# Tuning an antibody Fv against a winged helix-turn-helix protein

The target is a winged helix-turn-helix domain-containing protein from Betaproteobacteria, possibly just one domain of it.

Target sequence: MTAQNQFDPSDTTKGRQRATLYTDLRKGTVSTIHAREVLGIMSPAARIMELRRQGHKIVTRAARVVDAAGVSHRSAIYELIVGAA

Starting Fv, with each chain numbered sequentially: VH: DVQLQESGPSLVKPSQTLSLTCSVTGDSITYYSWSWIRKFPGNRLEYMGYVYYGGYKFYNPSLKSRISITRDTSKNQYYLDLNSVTTEDTATYYCANSTFSYWGQGTLVTVSA VL: DIVLTQSPATLSVTPGNSVSLSCRASQSIQGFVHWYQQKSHESPRLLIKYATYRASGIPSRFRGRGRGTRFRLSINSVETEDFGMYFCQQVQEQPYTFGGGTKLEIK

Predicted structure:
């Protein structure tokens, strides 16, 4: 569990998810796999759309990842552009 | 501030395994992708692949049977192993973070008998 | 693999003049190109992300533009510190690929 002290229990679930996702986006790229498996965000595309509507510049691109069992997956990768005018 | 630093031998004989370490300070490697890139003589750059949490990874298909990228989160290090090297693997090797904003200084590895 | 072709291979310029470097992709990569500077004996330095966004700490004389298959990096009023190699990189699809570079040198 990576978000031990990032949540206010009085926040809505979507609000908490956006805050958690934003925190991680400021540190590096966040994949759909990262959002689902690490952050517990099942609909990361929806949260990204909401963050974009709040004025954040977020690029979405695709990537191929191979899991430990050798299975290839396509995953979205999100990158926040900090300081974009 | 994130810093990356490559380390390992500068000379490797043909047919051996090239093994490098990237040491990361200033951030945890646990949840982001961490890349290896190399630059050949003549200024040609090649993206080699990355390692990610949970065993997720990507390897350039041109290297797929020879490359392994692993990590040790307790040491905050990740590693490159390139098997069965030839003189064509002589290059400067770089590690880089997921956004390509931070790169190590690079380490030249020469493959020669 | 997506091929990136940079031109010219070498560009000689007097400091104070402006230059434009070209990167062409073998297929559309939308805006998914990064630009790097690399001086002798240094690691690559990210200049421009996603065709147009300057990376942190990059002077405003560096400007990226383009979409689709044609991309340019402009350097207004070249300074002596700007001489070195410049590379474009596509991040549209793996494996990510780099152009062959443009050497910017003093005239």

Every structure and effect described here is a computed prediction, and none rests on a binding measurement.

## Light-chain CDR2 and other tyrosines

The first mutant combines heavy-chain Y31D with light-chain Y50D and Y96I, and it is predicted to destabilize the complex severely. In the starting design, heavy-chain Y31 rests on the target's V38, while light-chain Y50 and Y96 both hydrogen-bond to the target's R61. The mutant has no reliable binding pose, and the loss cannot be assigned to any single swap.

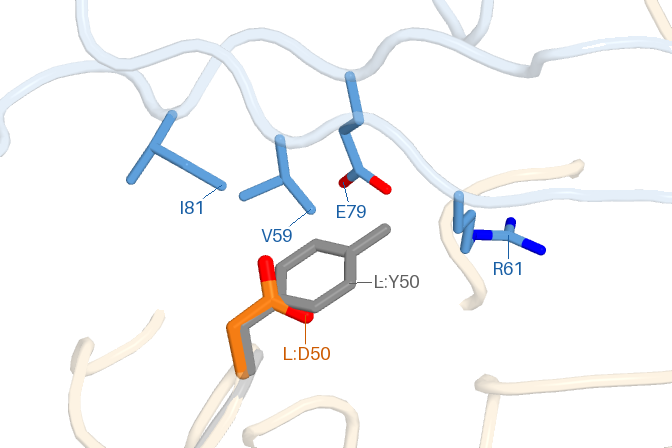
Light-chain Y50D laid onto the earlier pose, with the old side chain gray, the new one orange and target residues V59, R61, E79 and I81 blue. These views use one predicted model apiece and draw its polar contacts as dashes; only those that persist from model to model count as bonds in the text.

Light-chain Y50N alone is also predicted to destabilize the complex greatly. The tyrosine, in CDR-L2, lies against the target's V59, R61, E79 and I81 and hydrogen-bonds to R61 and E79. With asparagine, no trustworthy pose emerges. It keeps a polar group but probably lacks the reach and broad face to cover this patch.

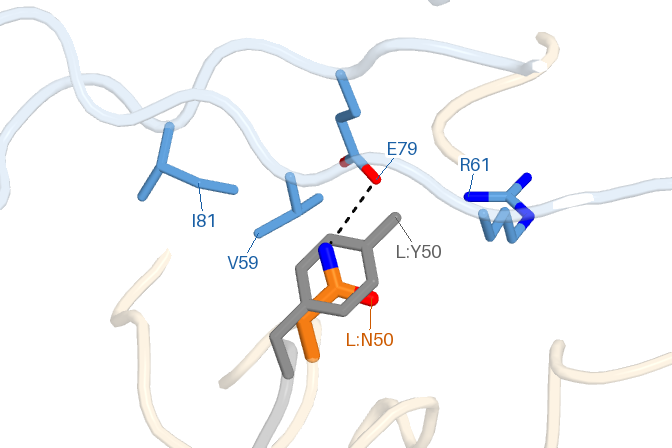
Light-chain Y50N beside target residues V59, R61, E79 and I81.

## The heavy-chain loops

Heavy-chain T99K, in CDR-H3, is predicted to destabilize the complex. Like threonine, lysine touches the target's G28 and E79, and it adds a hydrogen bond to the backbone of L25. However, heavy-chain Y32 and Y53 lose their hydrogen bonds to the target's backbone, suggesting that the longer side chain disturbs neighboring loops.

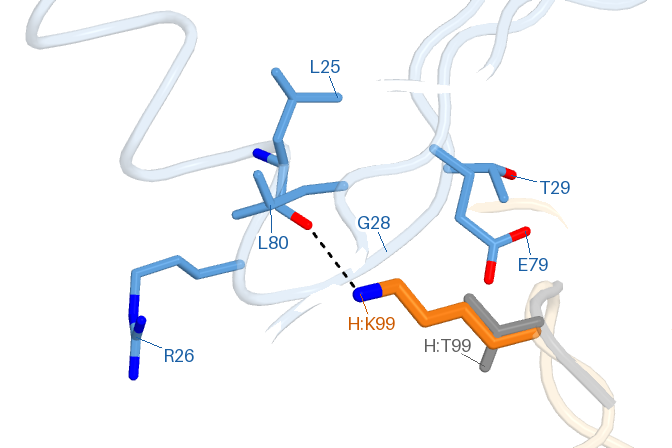
Heavy-chain T99K near target residues L25, G28 and E79.

Making heavy-chain Y31T, Y50G and Y56R together is predicted to destabilize the complex sharply. Besides Y31's contact with the target's V38, this puts at risk Y50's hydrogen bond to the R64 backbone and Y56's packing against I33, E37, V65 and D67. The model cannot place this mutant with confidence. Losing so much aromatic surface is a plausible cause, though the swaps cannot be separated.

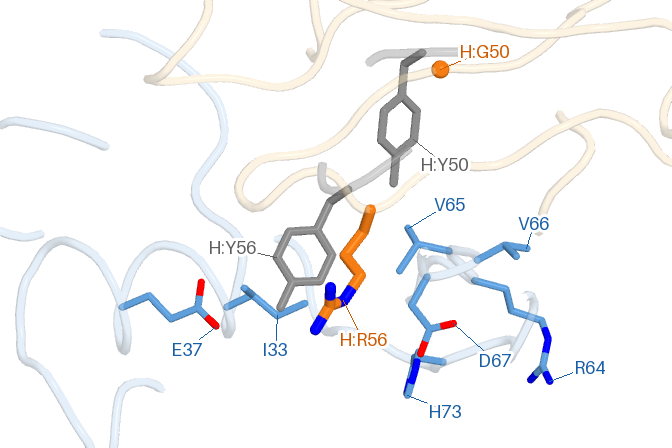
Heavy-chain Y56R and Y50G with target residues including I33, E37, R64, V65 and D67.

With heavy-chain T99H, the prediction is a large destabilization. Histidine still meets the target's G28 and E79. Elsewhere, light-chain K49 gains contact with target I81, while heavy-chain Y56 slips off E37 and light-chain V91 off R61. These shifts hardly explain the size of the loss, but both lysine and histidine suggest that position 99 has little spare room.

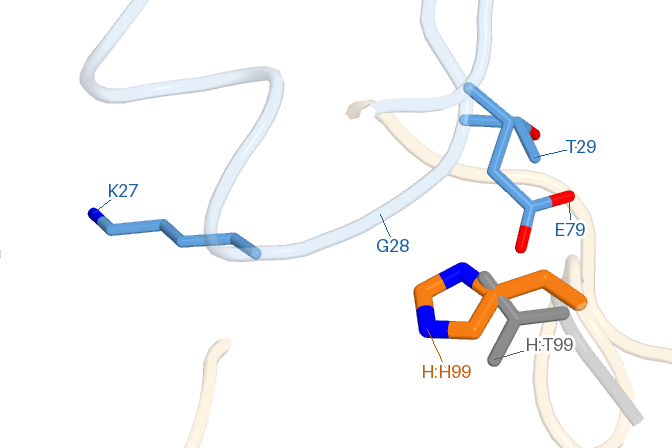
Heavy-chain T99H near target residues G28, T29 and E79.

Heavy-chain Y32H, in CDR-H1, is predicted to stabilize the complex. Tyrosine hydrogen-bonds to the backbone of the target's D24 and packs against K27, G28 and H34. Histidine keeps that bond and the K27 and G28 contacts, trading H34 for packing on D24. A smaller polar ring may fit better where this helix gives way to a loop. This mutant becomes the running best.

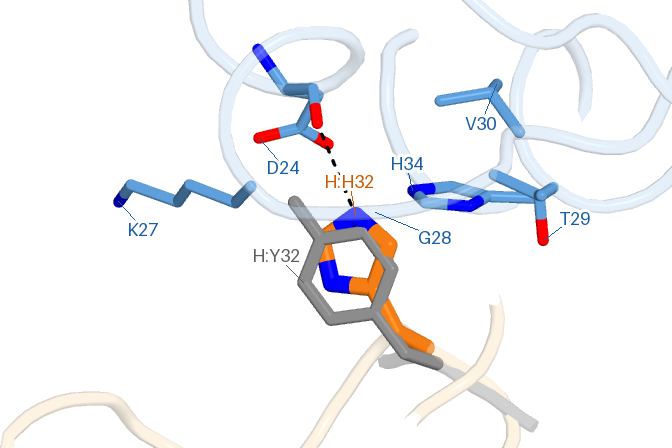
Heavy-chain Y32H among target residues D24, K27, G28 and H34.

Heavy-chain K57T, in CDR-H2, is predicted to destabilize the complex relative to the new running best. Both residues pair with the target's V66 backbone to backbone, and light-chain Y53 even gains a contact with target A84. The contacts leave the loss unexplained.

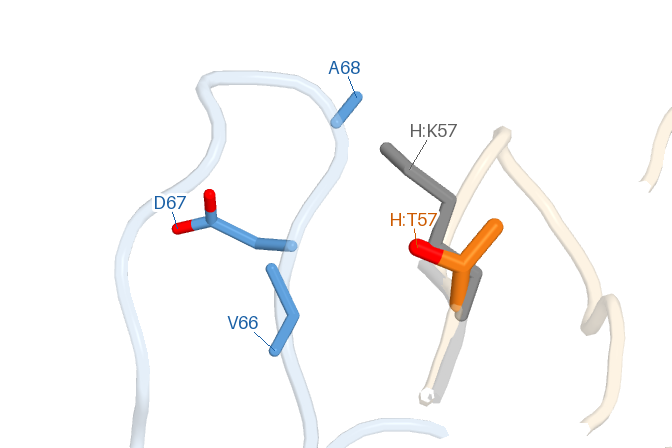
Heavy-chain K57T beside target residues V66, D67 and A68.

## The light chain along the target's strands

Light-chain Y50R is predicted to destabilize the complex heavily, and no dependable pose is found. Arginine could in principle pair with the target's E79, but it would also bring positive charge close to R61 and remove the ring covering V59 and I81. Length and hydrogen-bonding ability seem insufficient here.

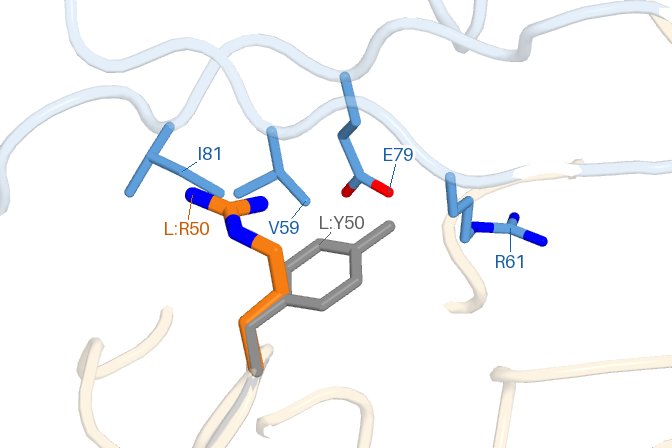
Light-chain Y50R laid onto the earlier pose, with target residues V59, R61, E79 and I81.

Light-chain Q94E, in CDR-L3, leaves predicted stability about the same. Glutamine hydrogen-bonds to the backbone of the target's R64, whereas glutamate only grazes A63 and R64, and heavy-chain Y56 loses its packing on target E37. Placing an acid near an arginine yields no salt bridge here, and the swap is not kept.

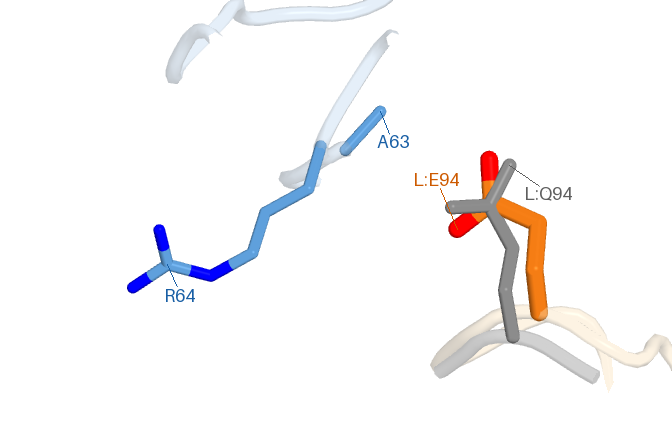
Light-chain Q94E next to target residues A63 and R64.

## Heavy-chain CDR1 and CDR2

Heavy-chain H32R is predicted to destabilize the complex. Arginine retains histidine's bond to the target's D24 backbone and its packing on K27 and G28, and adds a salt bridge to D24. Meanwhile, heavy-chain D27 loses contact with target K27. The salt bridge may not repay the cost of fitting a long, flexible side chain where a compact ring sat.

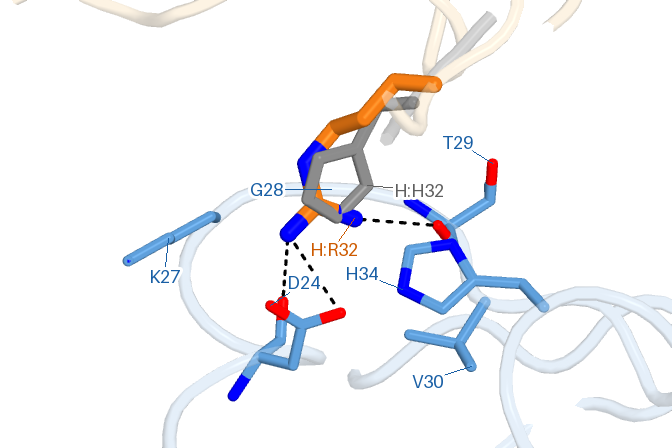
Heavy-chain H32R among target residues D24, K27 and G28.

A mutant carrying heavy-chain Y52W with light-chain A55S and S56N has no appreciable predicted effect on stability. Tryptophan packs against the target's I33 and H34 but gives up tyrosine's hydrogen bonds to S31 and H34, and neighboring heavy-chain Y53 loses its bond to the I33 backbone. The light-chain positions, which only brushed target A84, now make no lasting contact. New packing may offset the lost bonds, and none of these swaps is kept.

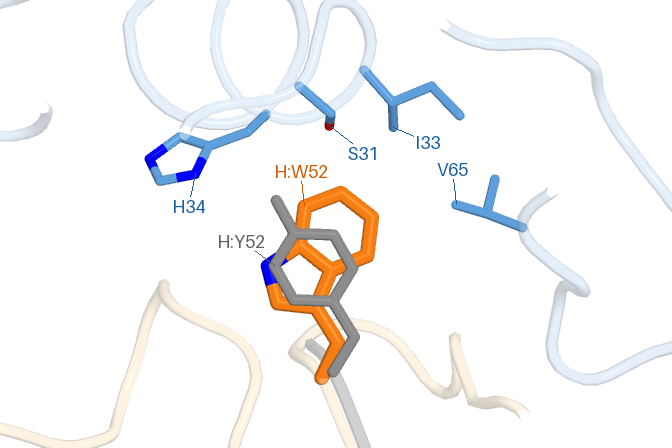
Heavy-chain Y52W with target residues S31, I33, H34 and V65.

Heavy-chain K57Y is predicted to stabilize the complex. The backbone pairing with the target's V66 persists, and the ring now packs against that valine as well, although heavy-chain D27 loses touch with target K27. Neither lysine nor threonine made this packing contact, so covering the hydrophobic valine is a likely source of the gain. K57Y joins Y32H in the running best.

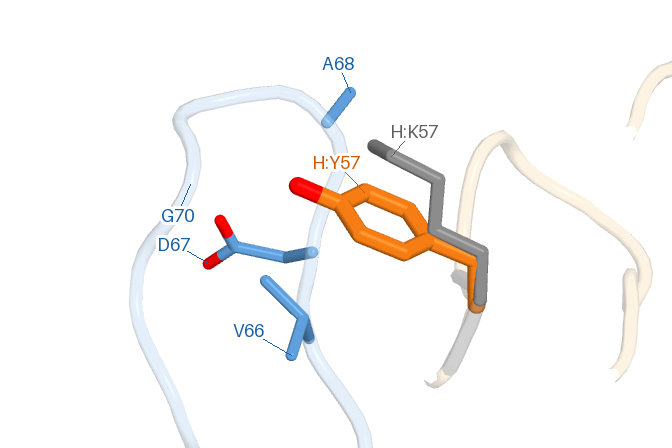
Heavy-chain K57Y beside target residues V66, D67 and A68.

## Light-chain CDR3 and CDR2

On this new background, light-chain Q94E makes essentially no difference to predicted stability. Glutamate now preserves glutamine's contact with the target's A63 and its hydrogen bonding to R64, and adds packing on R64. A few contacts also appear elsewhere, yet the extra charge again brings no clear benefit, so glutamine stays.

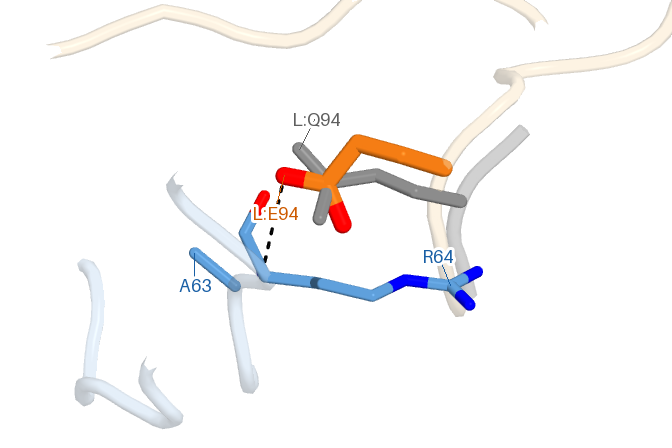
Light-chain Q94E alongside target residues A63 and R64.

Predicted stability also holds steady with light-chain Q92N. Both amides only skim the target's A62, so shortening the side chain probably has little to disturb. The running best is unchanged.

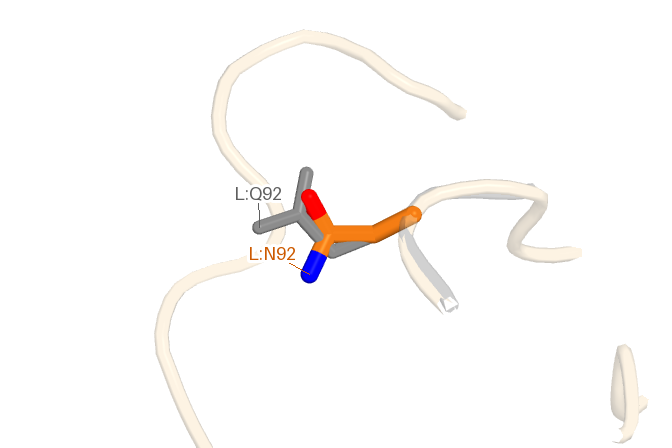
Light-chain Q92N, with no target residue close enough to draw.

Light-chain T52N is predicted to be neutral and is not carried forward. Neither side chain holds a contact with the target. Heavy-chain D27 regains its contact with target K27, to no evident advantage.

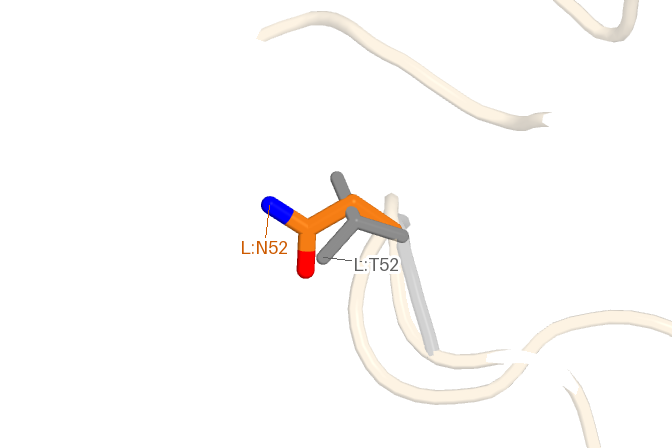
Light-chain T52N, with no target residue within drawing range.

Light-chain Y50P is predicted to destabilize the complex by a wide margin. Proline barely reaches the target's V59, E79 and I81 and loses tyrosine's hydrogen bonds to R61 and E79. Nearby, light-chain V91 trades its packing on R61 for a backbone hydrogen bond, and light-chain Q94 loses its bond to the R64 backbone. Every replacement at this position suggests a need for both the ring and its hydroxyl's reach.

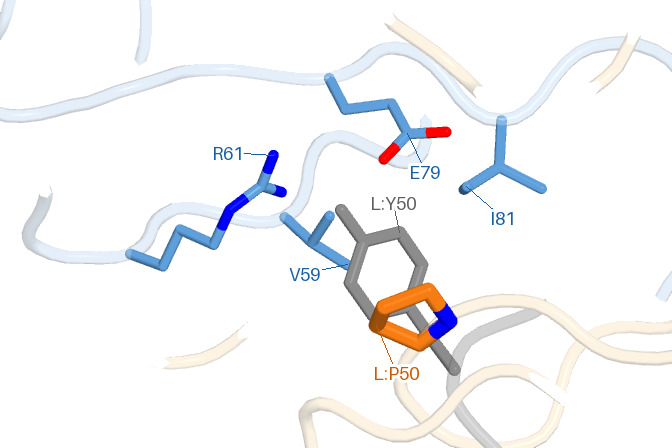
Light-chain Y50P with target residues V59, R61, E79 and I81.

## The heavy chain around the target's I33 and H34

Combining heavy-chain S33L and Y52D with light-chain T52N leaves the complex about as stable as before in the prediction. Serine only brushed the target's T29, but leucine packs against I77. Aspartate keeps tyrosine's hydrogen bond to target S31 and drops the one to H34, while light-chain N52 stays out of contact. Heavy-chain Y31, Y50 and Y53 also lose hydrogen bonds, so gains and losses may cancel. The running best stands.

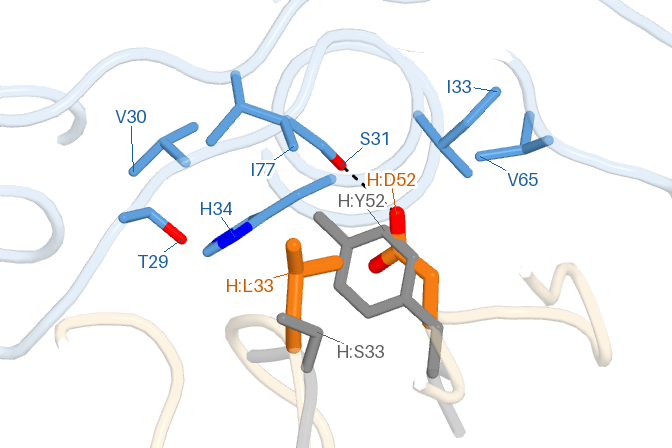
Heavy-chain Y52D and S33L with target residues including T29, S31, H34 and I77.

Heavy-chain S33L, Y52D and Y53P together are predicted to stabilize the complex. Leucine again reaches the target's I77, and aspartate bonds to S31 while also packing on I33. Proline keeps tyrosine's packing against H34 and V38 but gives up its hydrogen bonds to I33 and E37. Heavy-chain Y31 and H32 now pack against target H34, and a backbone hydrogen bond to that residue passes from Y31 to H32. Heavy-chain Y50 and Y56 lose their bonds to target R64 and E37, respectively.

The comparison with the previous mutant points to proline, since light-chain T52N was neutral alone. A compact, rigid residue may let these loops settle closer to the helix, but Y53P is only seen alongside the other two swaps. All three are kept.

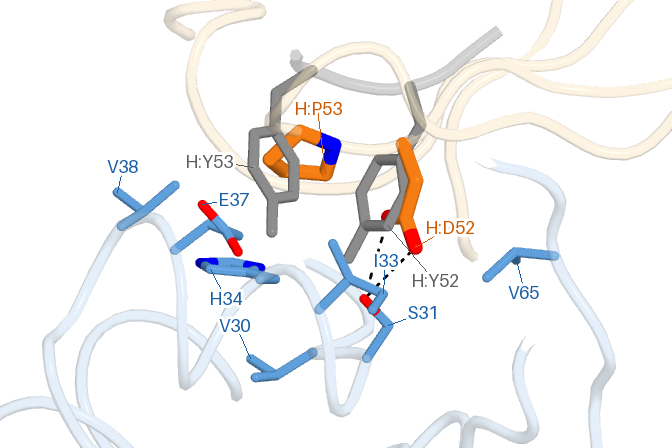
Heavy-chain Y53P and Y52D with target residues including S31, I33, H34, E37 and V38.

## What this target wants from a binder

The best design overall carries heavy-chain Y32H, S33L, Y52D, Y53P and K57Y, with the light chain unchanged. Its complex is confidently modelled and predicted to be far more stable than the starting one.

Final sequence: VH: DVQLQESGPSLVKPSQTLSLTCSVTGDSITYHLWSWIRKFPGNRLEYMGYVDPGGYYFYNPSLKSRISITRDTSKNQYYLDLNSVTTEDTATYYCANSTFSYWGQGTLVTVSA VL: DIVLTQSPATLSVTPGNSVSLSCRASQSIQGFVHWYQQKSHESPRLLIKYATYRASGIPSRFRGRGRGTRFRLSINSVETEDFGMYFCQQVQEQPYTFGGGTKLEIK

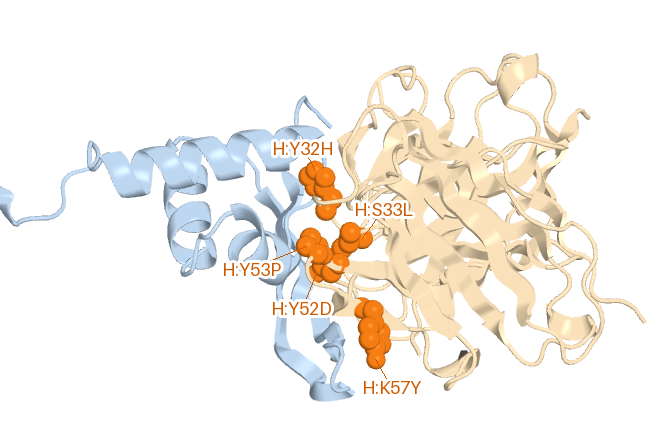
The whole final complex, with the target pale blue, the binder pale orange and side chains that differ from the start as orange spheres.

On the target's V59, R61, E79 and I81 patch, the predictions favor tyrosine at light-chain 50, which both packs and hydrogen-bonds. Light-chain F32, V91 and Y96 surround R61, and light-chain K49 pairs with E79. Along the strand bearing V65 and V66, they favor tyrosine at heavy-chain 57, beside the retained heavy-chain Y50 and Y56.

Near the target's D24 to T29 stretch, they favor compact polar residues: histidine at heavy-chain 32 and threonine at 99, with S98 bonding to T29. They also favor heavy-chain L33, D52 and P53 as a set, supplying hydrophobic contact with target I77, a hydrogen-bond partner for S31 and a small ring against H34 and V38.

The predictions argue against replacing light-chain Y50, enlarging heavy-chain T99, putting threonine at heavy-chain 57 or removing several interface tyrosines at once. The swaps tried at light-chain 52, 92 and 94 offer little. Adding a charge near an opposite one on the target brings no predicted gain at heavy-chain 32 or 99 or light-chain 94, where fit appears to matter more.